Biochemist: The target is the FecR N-terminal domain-containing protein from Nitrosospira briensis: MAGVQREDIVWKTAVEWVIREHGSSNSADLKELIAWLNQDSSHRAAYEEASRIWLLAVFVPSSTPPSNE

The starting nanobody, numbered sequentially along its chain, is: QVQLQESGGGLVQPGGSLRLSCAASGFFSRILLMRWYRQAPGEEREFVAFIIPIVDITNYADSVKGRFTISRDNGKNTLYLQMNSLKPEDTAVYFCVADAFRSGPSWGQGTQVTVSS

Backbone model:
């Protein structure tokens, strides 16, 4: 039970970092993120997966992307 | 690999409601993202809604916002889509999609929703 809560906390933290990155991120946030990523290899793995999932969830909203900008 | 089975589709009158279910089974790591897509005949697949279960964050396509609600069972790998105030434009095959840790997306076979008077 406790091990499952720890993995959930790491995963939730990773997702929250990715959300913050796409919000009002700044240089202090980046330093804090790097410190957290370096604390444990599981943090880095979770962050990589959170980044992948966010791309799938947030950046594919339309059936037909526009052809020009 | 996660296996997904949709159910709950059918024929309904405009203004009516349906609740779709998507049950996940098989061998898989933690499910990280769950989505609904739909496809009408002759059209490309269209995003409907997603949920990120660990943070309970949801989002919807503008065309369904306020009418559809995505949710899931606590402690179970079942995804729901509550569809209210249905319109003929909602007629489509609805697909459940799930991503597990370090796994690509898995798609269900789809369930038909038809909104017609």

Structural biologist: All structures and outcomes here are computed, so any verdict on binding describes a predicted interface that no experiment has checked.

Biochemist: What happens with Leu32→Gly in the nanobody's CDR1 and Asp99→Phe in CDR3?

Structural biologist: Computed binding goes up, and this variant becomes the template, the design that further mutations build on. Gly32 only grazes the target's Trp11 and Ile53, where leucine nestled. Position 99 trades a salt bridge with target Arg52 and contact with Ile53 for nonpolar contact with Leu56. Framework Phe47 also reaches target Val60. This variant alone cannot divide the credit between the mutations.

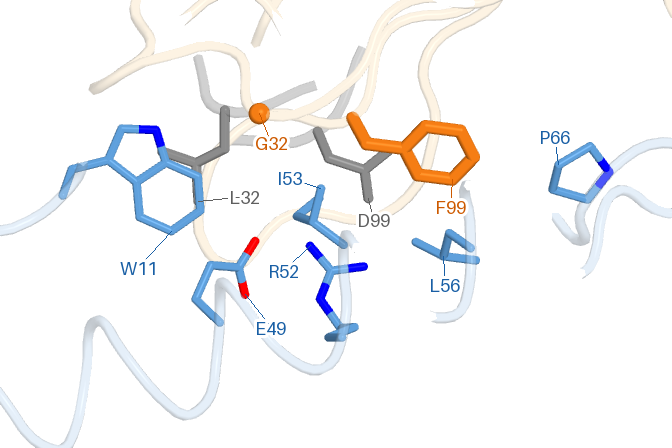
Leu32→Gly and Asp99→Phe near target Trp11, Arg52, Ile53 and Leu56, with old side chains gray, new ones orange and target residues blue. In every panel, a dashed line is a polar contact in that particular model; some don't hold up in repeat predictions, and the text doesn't count them.

Biochemist: On that template, how about Gly32→Ile with Phe101→Leu in CDR3?

Structural biologist: The pair is predicted to be severely damaging, leaving no reliable binding arrangement. Isoleucine adds bulk beside target Trp11 and Ile53, while leucine replaces a ring that rested against target Glu49. Either could be responsible.

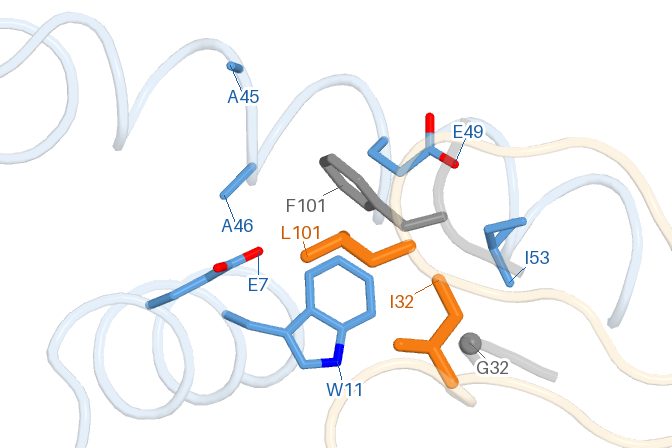
Gly32→Ile and Phe101→Leu with target Trp11, Glu49 and Ile53.

Biochemist: And Pro105→Ser, further along CDR3?

Structural biologist: It scores far below the template, and the nanobody's placement becomes uncertain. The proline only brushed target Pro66, so contacts hardly explain this. Its ring restricts the backbone and may help hold the loop in shape.

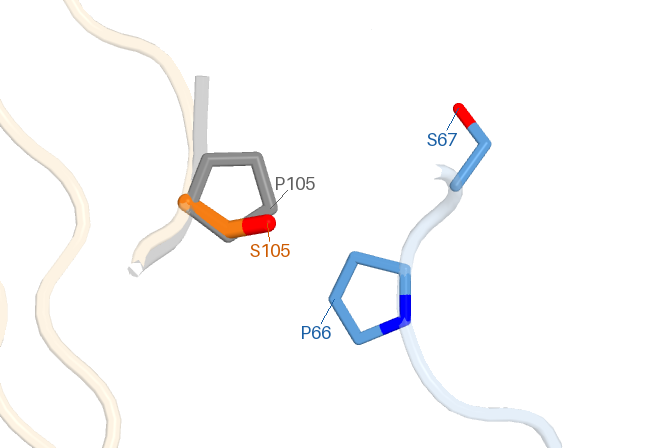
Pro105→Ser, overlaid on the template's pose, near target Pro66 and Ser67.

Biochemist: What does Leu33→Ile do in CDR1?

Structural biologist: Computed binding drops sharply, with no dependable model of the complex. Leu33 sits against a hydrophobic patch formed by target Ile53, Leu56 and Ala57. Isoleucine is equally large but branches closer to the backbone, so shape seems to matter here as well as hydrophobicity.

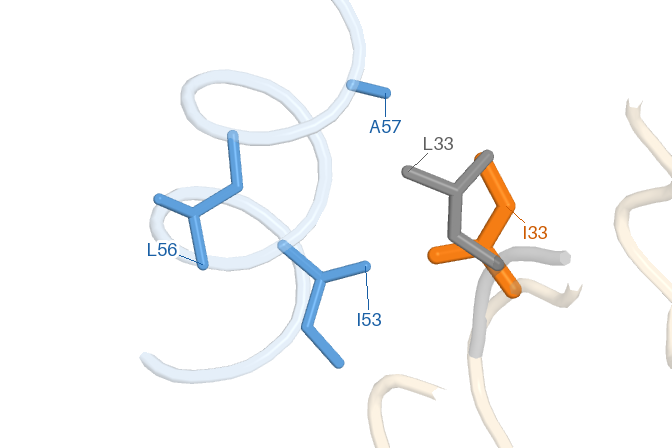
Leu33→Ile beside target Ile53, Leu56 and Ala57.

Biochemist: How does Arg30→Asn fare in the same loop?

Structural biologist: It is predicted to be damaging. Arginine lies along target Asp8 and Trp11 and forms a salt bridge with the aspartate, whereas asparagine makes just a hydrogen bond to Asp8. The shorter, neutral side chain probably loses both reach and electrostatic attraction.

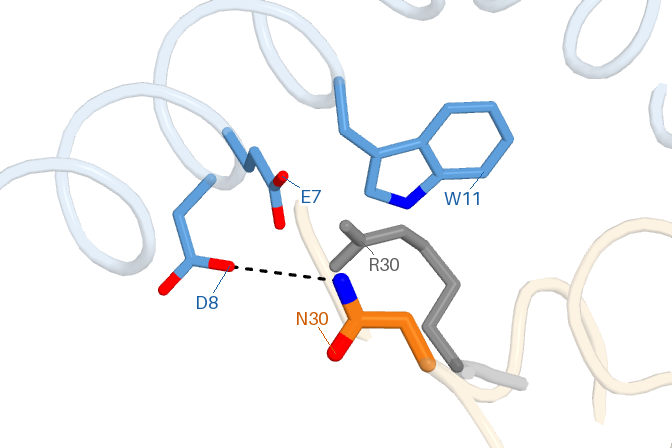
Arg30→Asn with target Glu7, Asp8 and Trp11.

Biochemist: Suppose Phe101→Leu is combined with Pro105→Leu.

Structural biologist: That variant scores below the template. Leu101 contacts target Trp11 and Ile53 instead of Glu49, Leu105 finds no consistent partner, and the nanobody's Ala100 loses its backbone hydrogen bond to target Arg52. CDR3 may be sitting differently, though neither mutation can be singled out. A complex still forms in the model, so proline is not strictly required at 105.

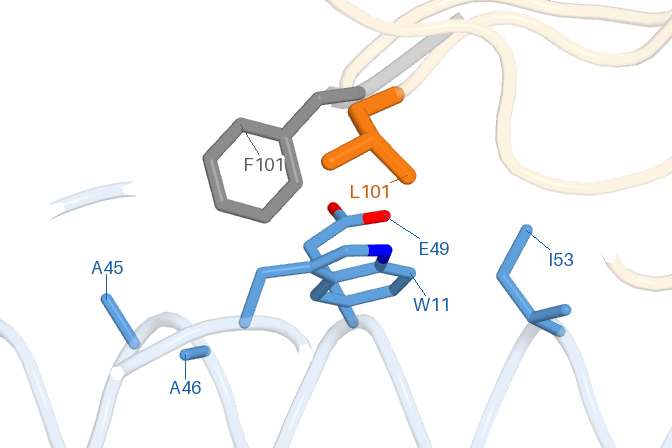
Phe101→Leu with target Trp11, Glu49 and Ile53.

Biochemist: What about Phe99→Asp, restoring the original residue?

Structural biologist: Computed binding goes down. The salt bridge with target Arg52 returns, but position 99 leaves Leu56. Two hydrogen bonds also vanish, from nanobody Arg35 to the Leu56 backbone and from the Ala100 backbone to Arg52. This isolates a benefit of Phe99 when Gly32 is present: covering the leucine, and perhaps steadying nearby bonds, appears to outweigh the charge pair.

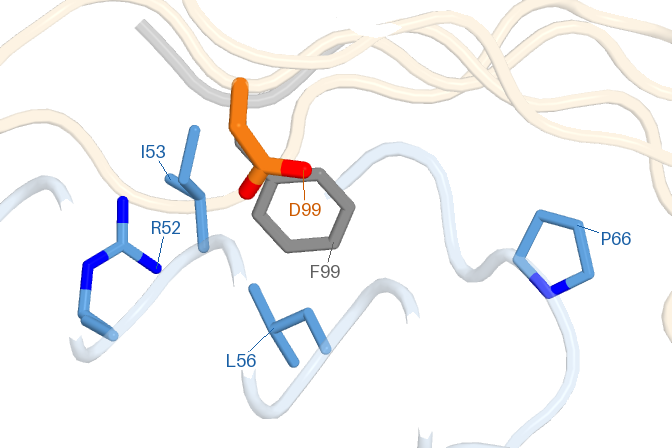
Phe99→Asp with target Arg52, Ile53 and Leu56.

Biochemist: And restoring the leucine, Gly32→Leu, along with Arg102→Gly in CDR3?

Structural biologist: Together they score far below the template, and no convincing docking emerges. Arg102 bonds to target Glu49 through its backbone, which glycine could also do, but glycine may loosen the loop. Leucine fitted against target Trp11 and Ile53 in the starting design, so any difficulty with it would depend on its new surroundings.

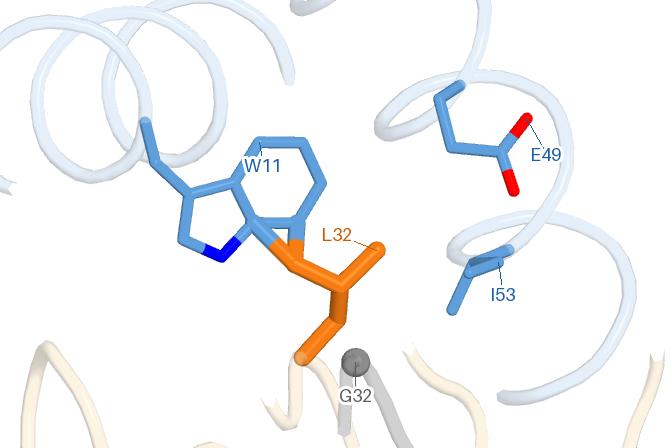
Gly32→Leu near target Trp11, Glu49 and Ile53.

Biochemist: What comes of Gly32→Ile with Ile54→Tyr in CDR2?

Structural biologist: Computed binding falls steeply, and the pose cannot be trusted. The nanobody's Ile54 fits against target Trp11, Lys12 and Val15, where tyrosine could be too large. Every variant that enlarges Gly32 has fared badly, but each carries another mutation, so the cause stays open.

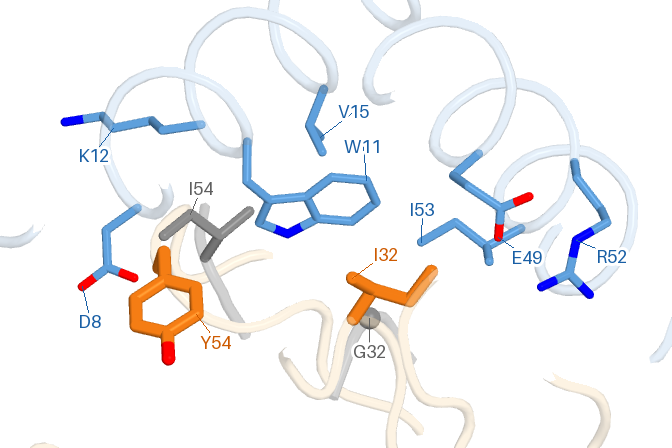
Gly32→Ile and Ile54→Tyr with target Trp11, Lys12, Val15 and Ile53.

Biochemist: How does Phe50→Leu in CDR2 compare?

Structural biologist: It is predicted to be advantageous and becomes the template. Leucine keeps the contact with target Ala57, and elsewhere nanobody Arg102 gains a salt bridge with target Glu48. The smaller side chain may let the surfaces settle together more easily, though the local contacts give no clear reason.

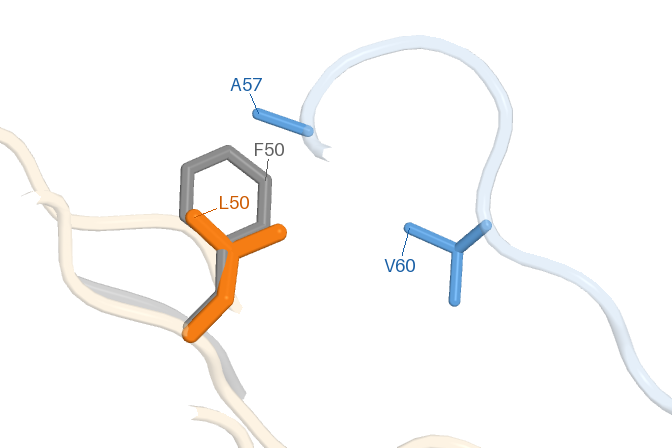
Phe50→Leu beside target Ala57 and Val60.

Biochemist: With Leu50 in place, what does Leu33→Ala do?

Structural biologist: The variant scores far below the template. Alanine merely skims target Ile53 and Ala57 and misses Leu56. Nanobody Arg35 and Phe99 pick up contacts on that patch, but Phe47 loses target Val60 and Ile52 loses target Ala57. Together with the isoleucine result, this suggests the site needs both leucine's reach and its shape.

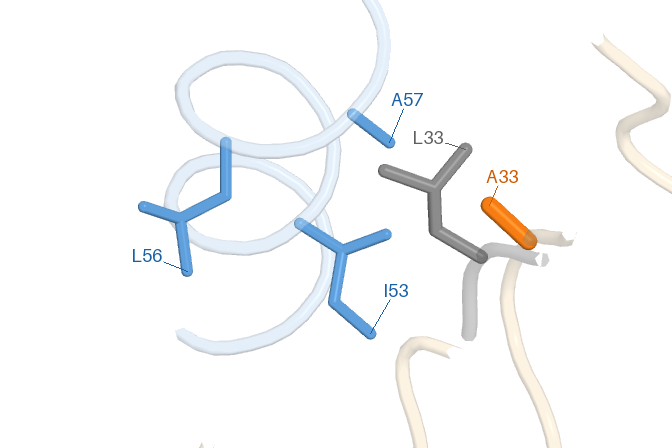
Leu33→Ala with target Ile53, Leu56 and Ala57.

Biochemist: What about Gly104→Pro in CDR3?

Structural biologist: Computed binding goes down, although neither residue consistently touches the target. Neighboring Ser103 loses its backbone hydrogen bond to target Arg52, and Leu33 slips off target Ala57. Proline may impose a backbone shape that disturbs the fit, and a regained salt bridge from Arg30 to target Asp8 does not compensate.

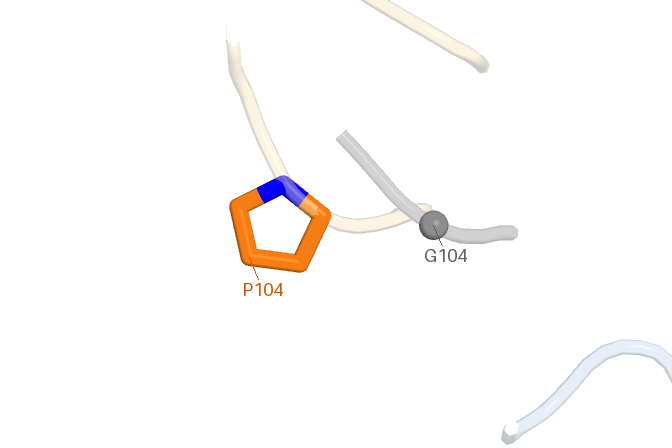
Gly104→Pro, with no target residue close enough to be drawn.

Biochemist: And Ile54→Met with Val55→Trp, side by side in CDR2?

Structural biologist: This is predicted to be heavily damaging, with no well-defined complex. Both original residues touch target Val15, and the isoleucine also meets Trp11 and Lys12. Compact, branched side chains may suit that helix face better than flexible methionine or bulky tryptophan, but their effects cannot be separated.

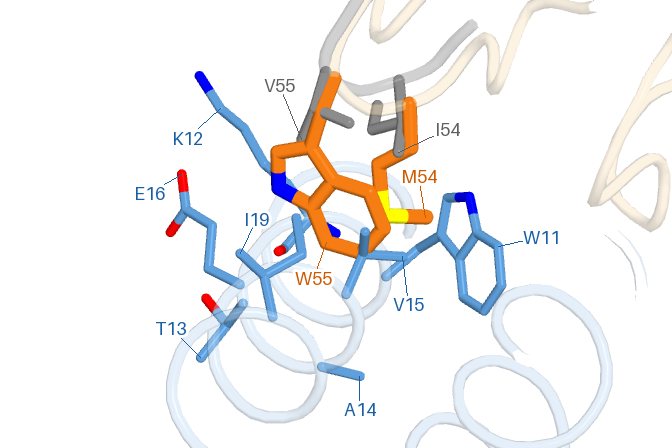
Ile54→Met and Val55→Trp, overlaid on the template's pose, near target Trp11, Lys12 and Val15.

Biochemist: What happens with Arg35→Ser at the end of CDR1?

Structural biologist: Computed binding plunges, and the nanobody has no credible position on the target. Arginine donates a hydrogen bond to the backbone of target Leu56. Serine is polar too, but probably far too short to bridge that gap.

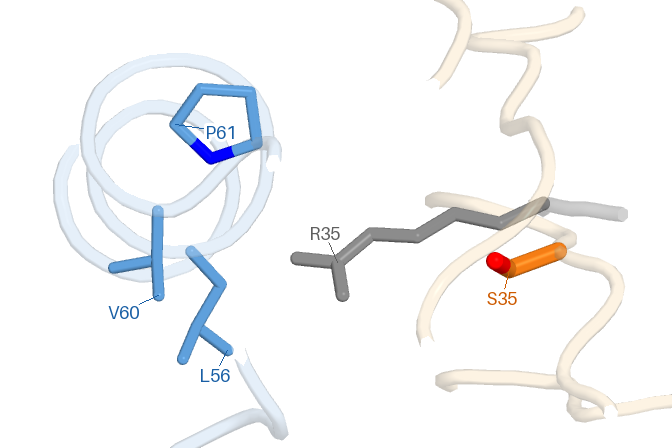
Arg35→Ser with target Leu56, Val60 and Pro61.

Biochemist: How about Phe101→Tyr?

Structural biologist: It scores far below the template and yields no reliable pose. The only addition is a hydroxyl on the ring lying against target Glu49. That group might crowd the site or be buried without a partner, but the contacts do not explain so large an effect.

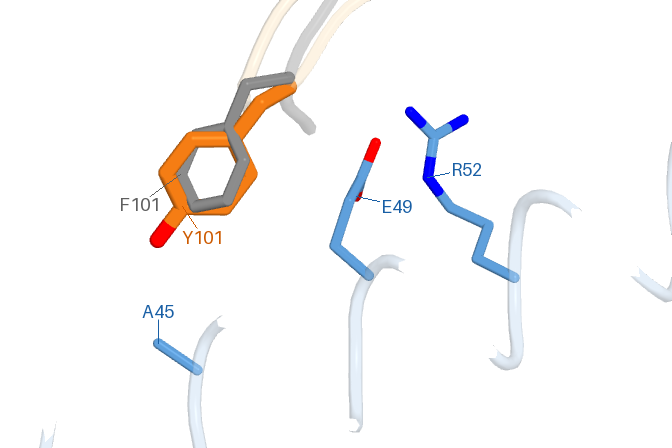
Phe101→Tyr, overlaid on the template's pose, near target Ala45, Glu49 and Arg52.

Biochemist: What does Ile57→Trp do in CDR2?

Structural biologist: Computed binding goes up, making this the template. Tryptophan keeps the contact with target Ile19 and extends to target Trp54, while the nanobody's Ile52 gains target Ile53. The broad ring probably helps by covering nonpolar surface on both helical stretches. The gain comes despite losing the salt bridge between Arg102 and target Glu48.

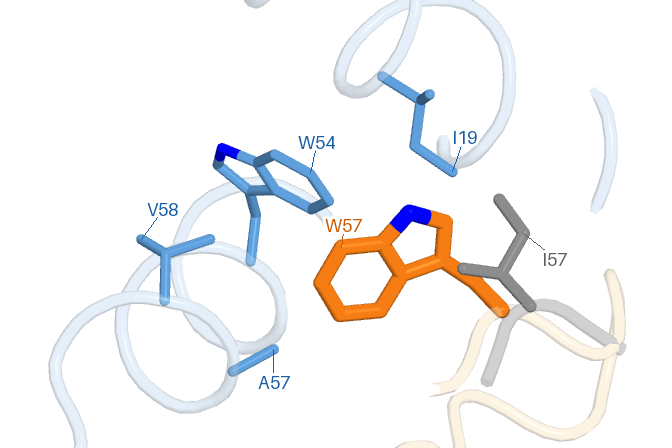
Ile57→Trp with target Ile19, Trp54, Ala57 and Val58.

Biochemist: And Arg102→Leu on that template?

Structural biologist: It is predicted to be damaging. The backbone hydrogen bond to target Glu49 survives, and the nanobody even gains contacts, from Phe101 to target Trp11 and from Arg30 to target Asp8. These do not explain the decline. Arginine's positive charge may simply suit the neighborhood of target Glu48 and Glu49, even without a steady salt bridge.

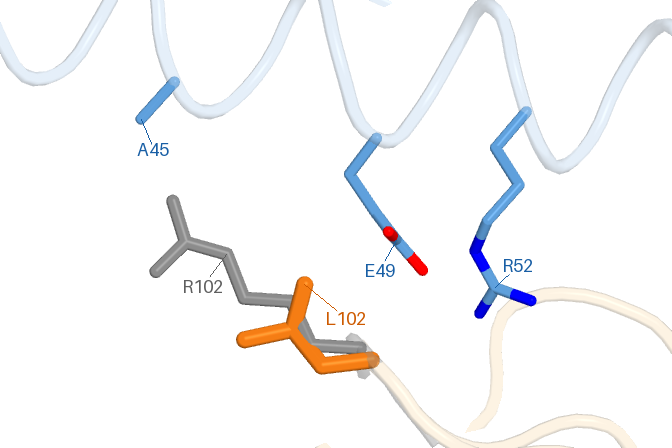
Arg102→Leu with target Ala45, Glu49 and Arg52.

Biochemist: Which design comes out best overall?

Structural biologist: The one carrying Leu32→Gly, Phe50→Leu, Ile57→Trp and Asp99→Phe. It scores far above the starting nanobody, although its predicted interface is only moderately certain. Its sequence is: QVQLQESGGGLVQPGGSLRLSCAASGFFSRIGLMRWYRQAPGEEREFVALIIPIVDWTNYADSVKGRFTISRDNGKNTLYLQMNSLKPEDTAVYFCVAFAFRSGPSWGQGTQVTVSS

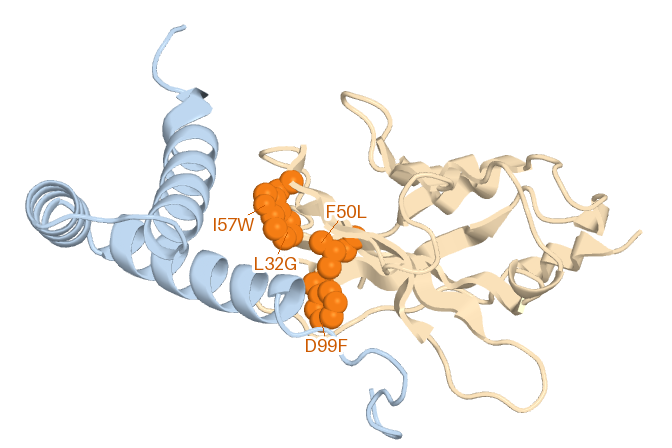
The final complex, with the target pale blue, the nanobody pale orange and side chains that differ from the start as orange spheres.

Biochemist: So what does this target want from a binder?

Structural biologist: The predictions favor well-fitted hydrophobic side chains over the target's Ile53, Trp54, Leu56 and Ala57. On the nanobody, that means leucine at 33 and 50, phenylalanine at 99 and a tryptophan at 57 that also reaches target Ile19. Nanobody Ile52 adds to that cover, Ile54 and Val55 lie against the target helix around Val15, and Phe47 meets target Val60.

Around this core, they favor arginine at 35 to reach the target's Leu56 backbone, and at 30 and 102 near acidic target residues. CDR3 appears to need a shape that preserves its backbone hydrogen bonds to target Glu49 and Arg52, with Phe101, Gly104 and Pro105 retained.

The predictions argue against shrinking or rebranching Leu33, replacing those arginines with short or nonpolar residues, adding a hydroxyl at 101, or trading Phe99 for a salt bridge. Larger residues at 32, 54 and 55 also look risky, though that evidence comes only from paired mutations.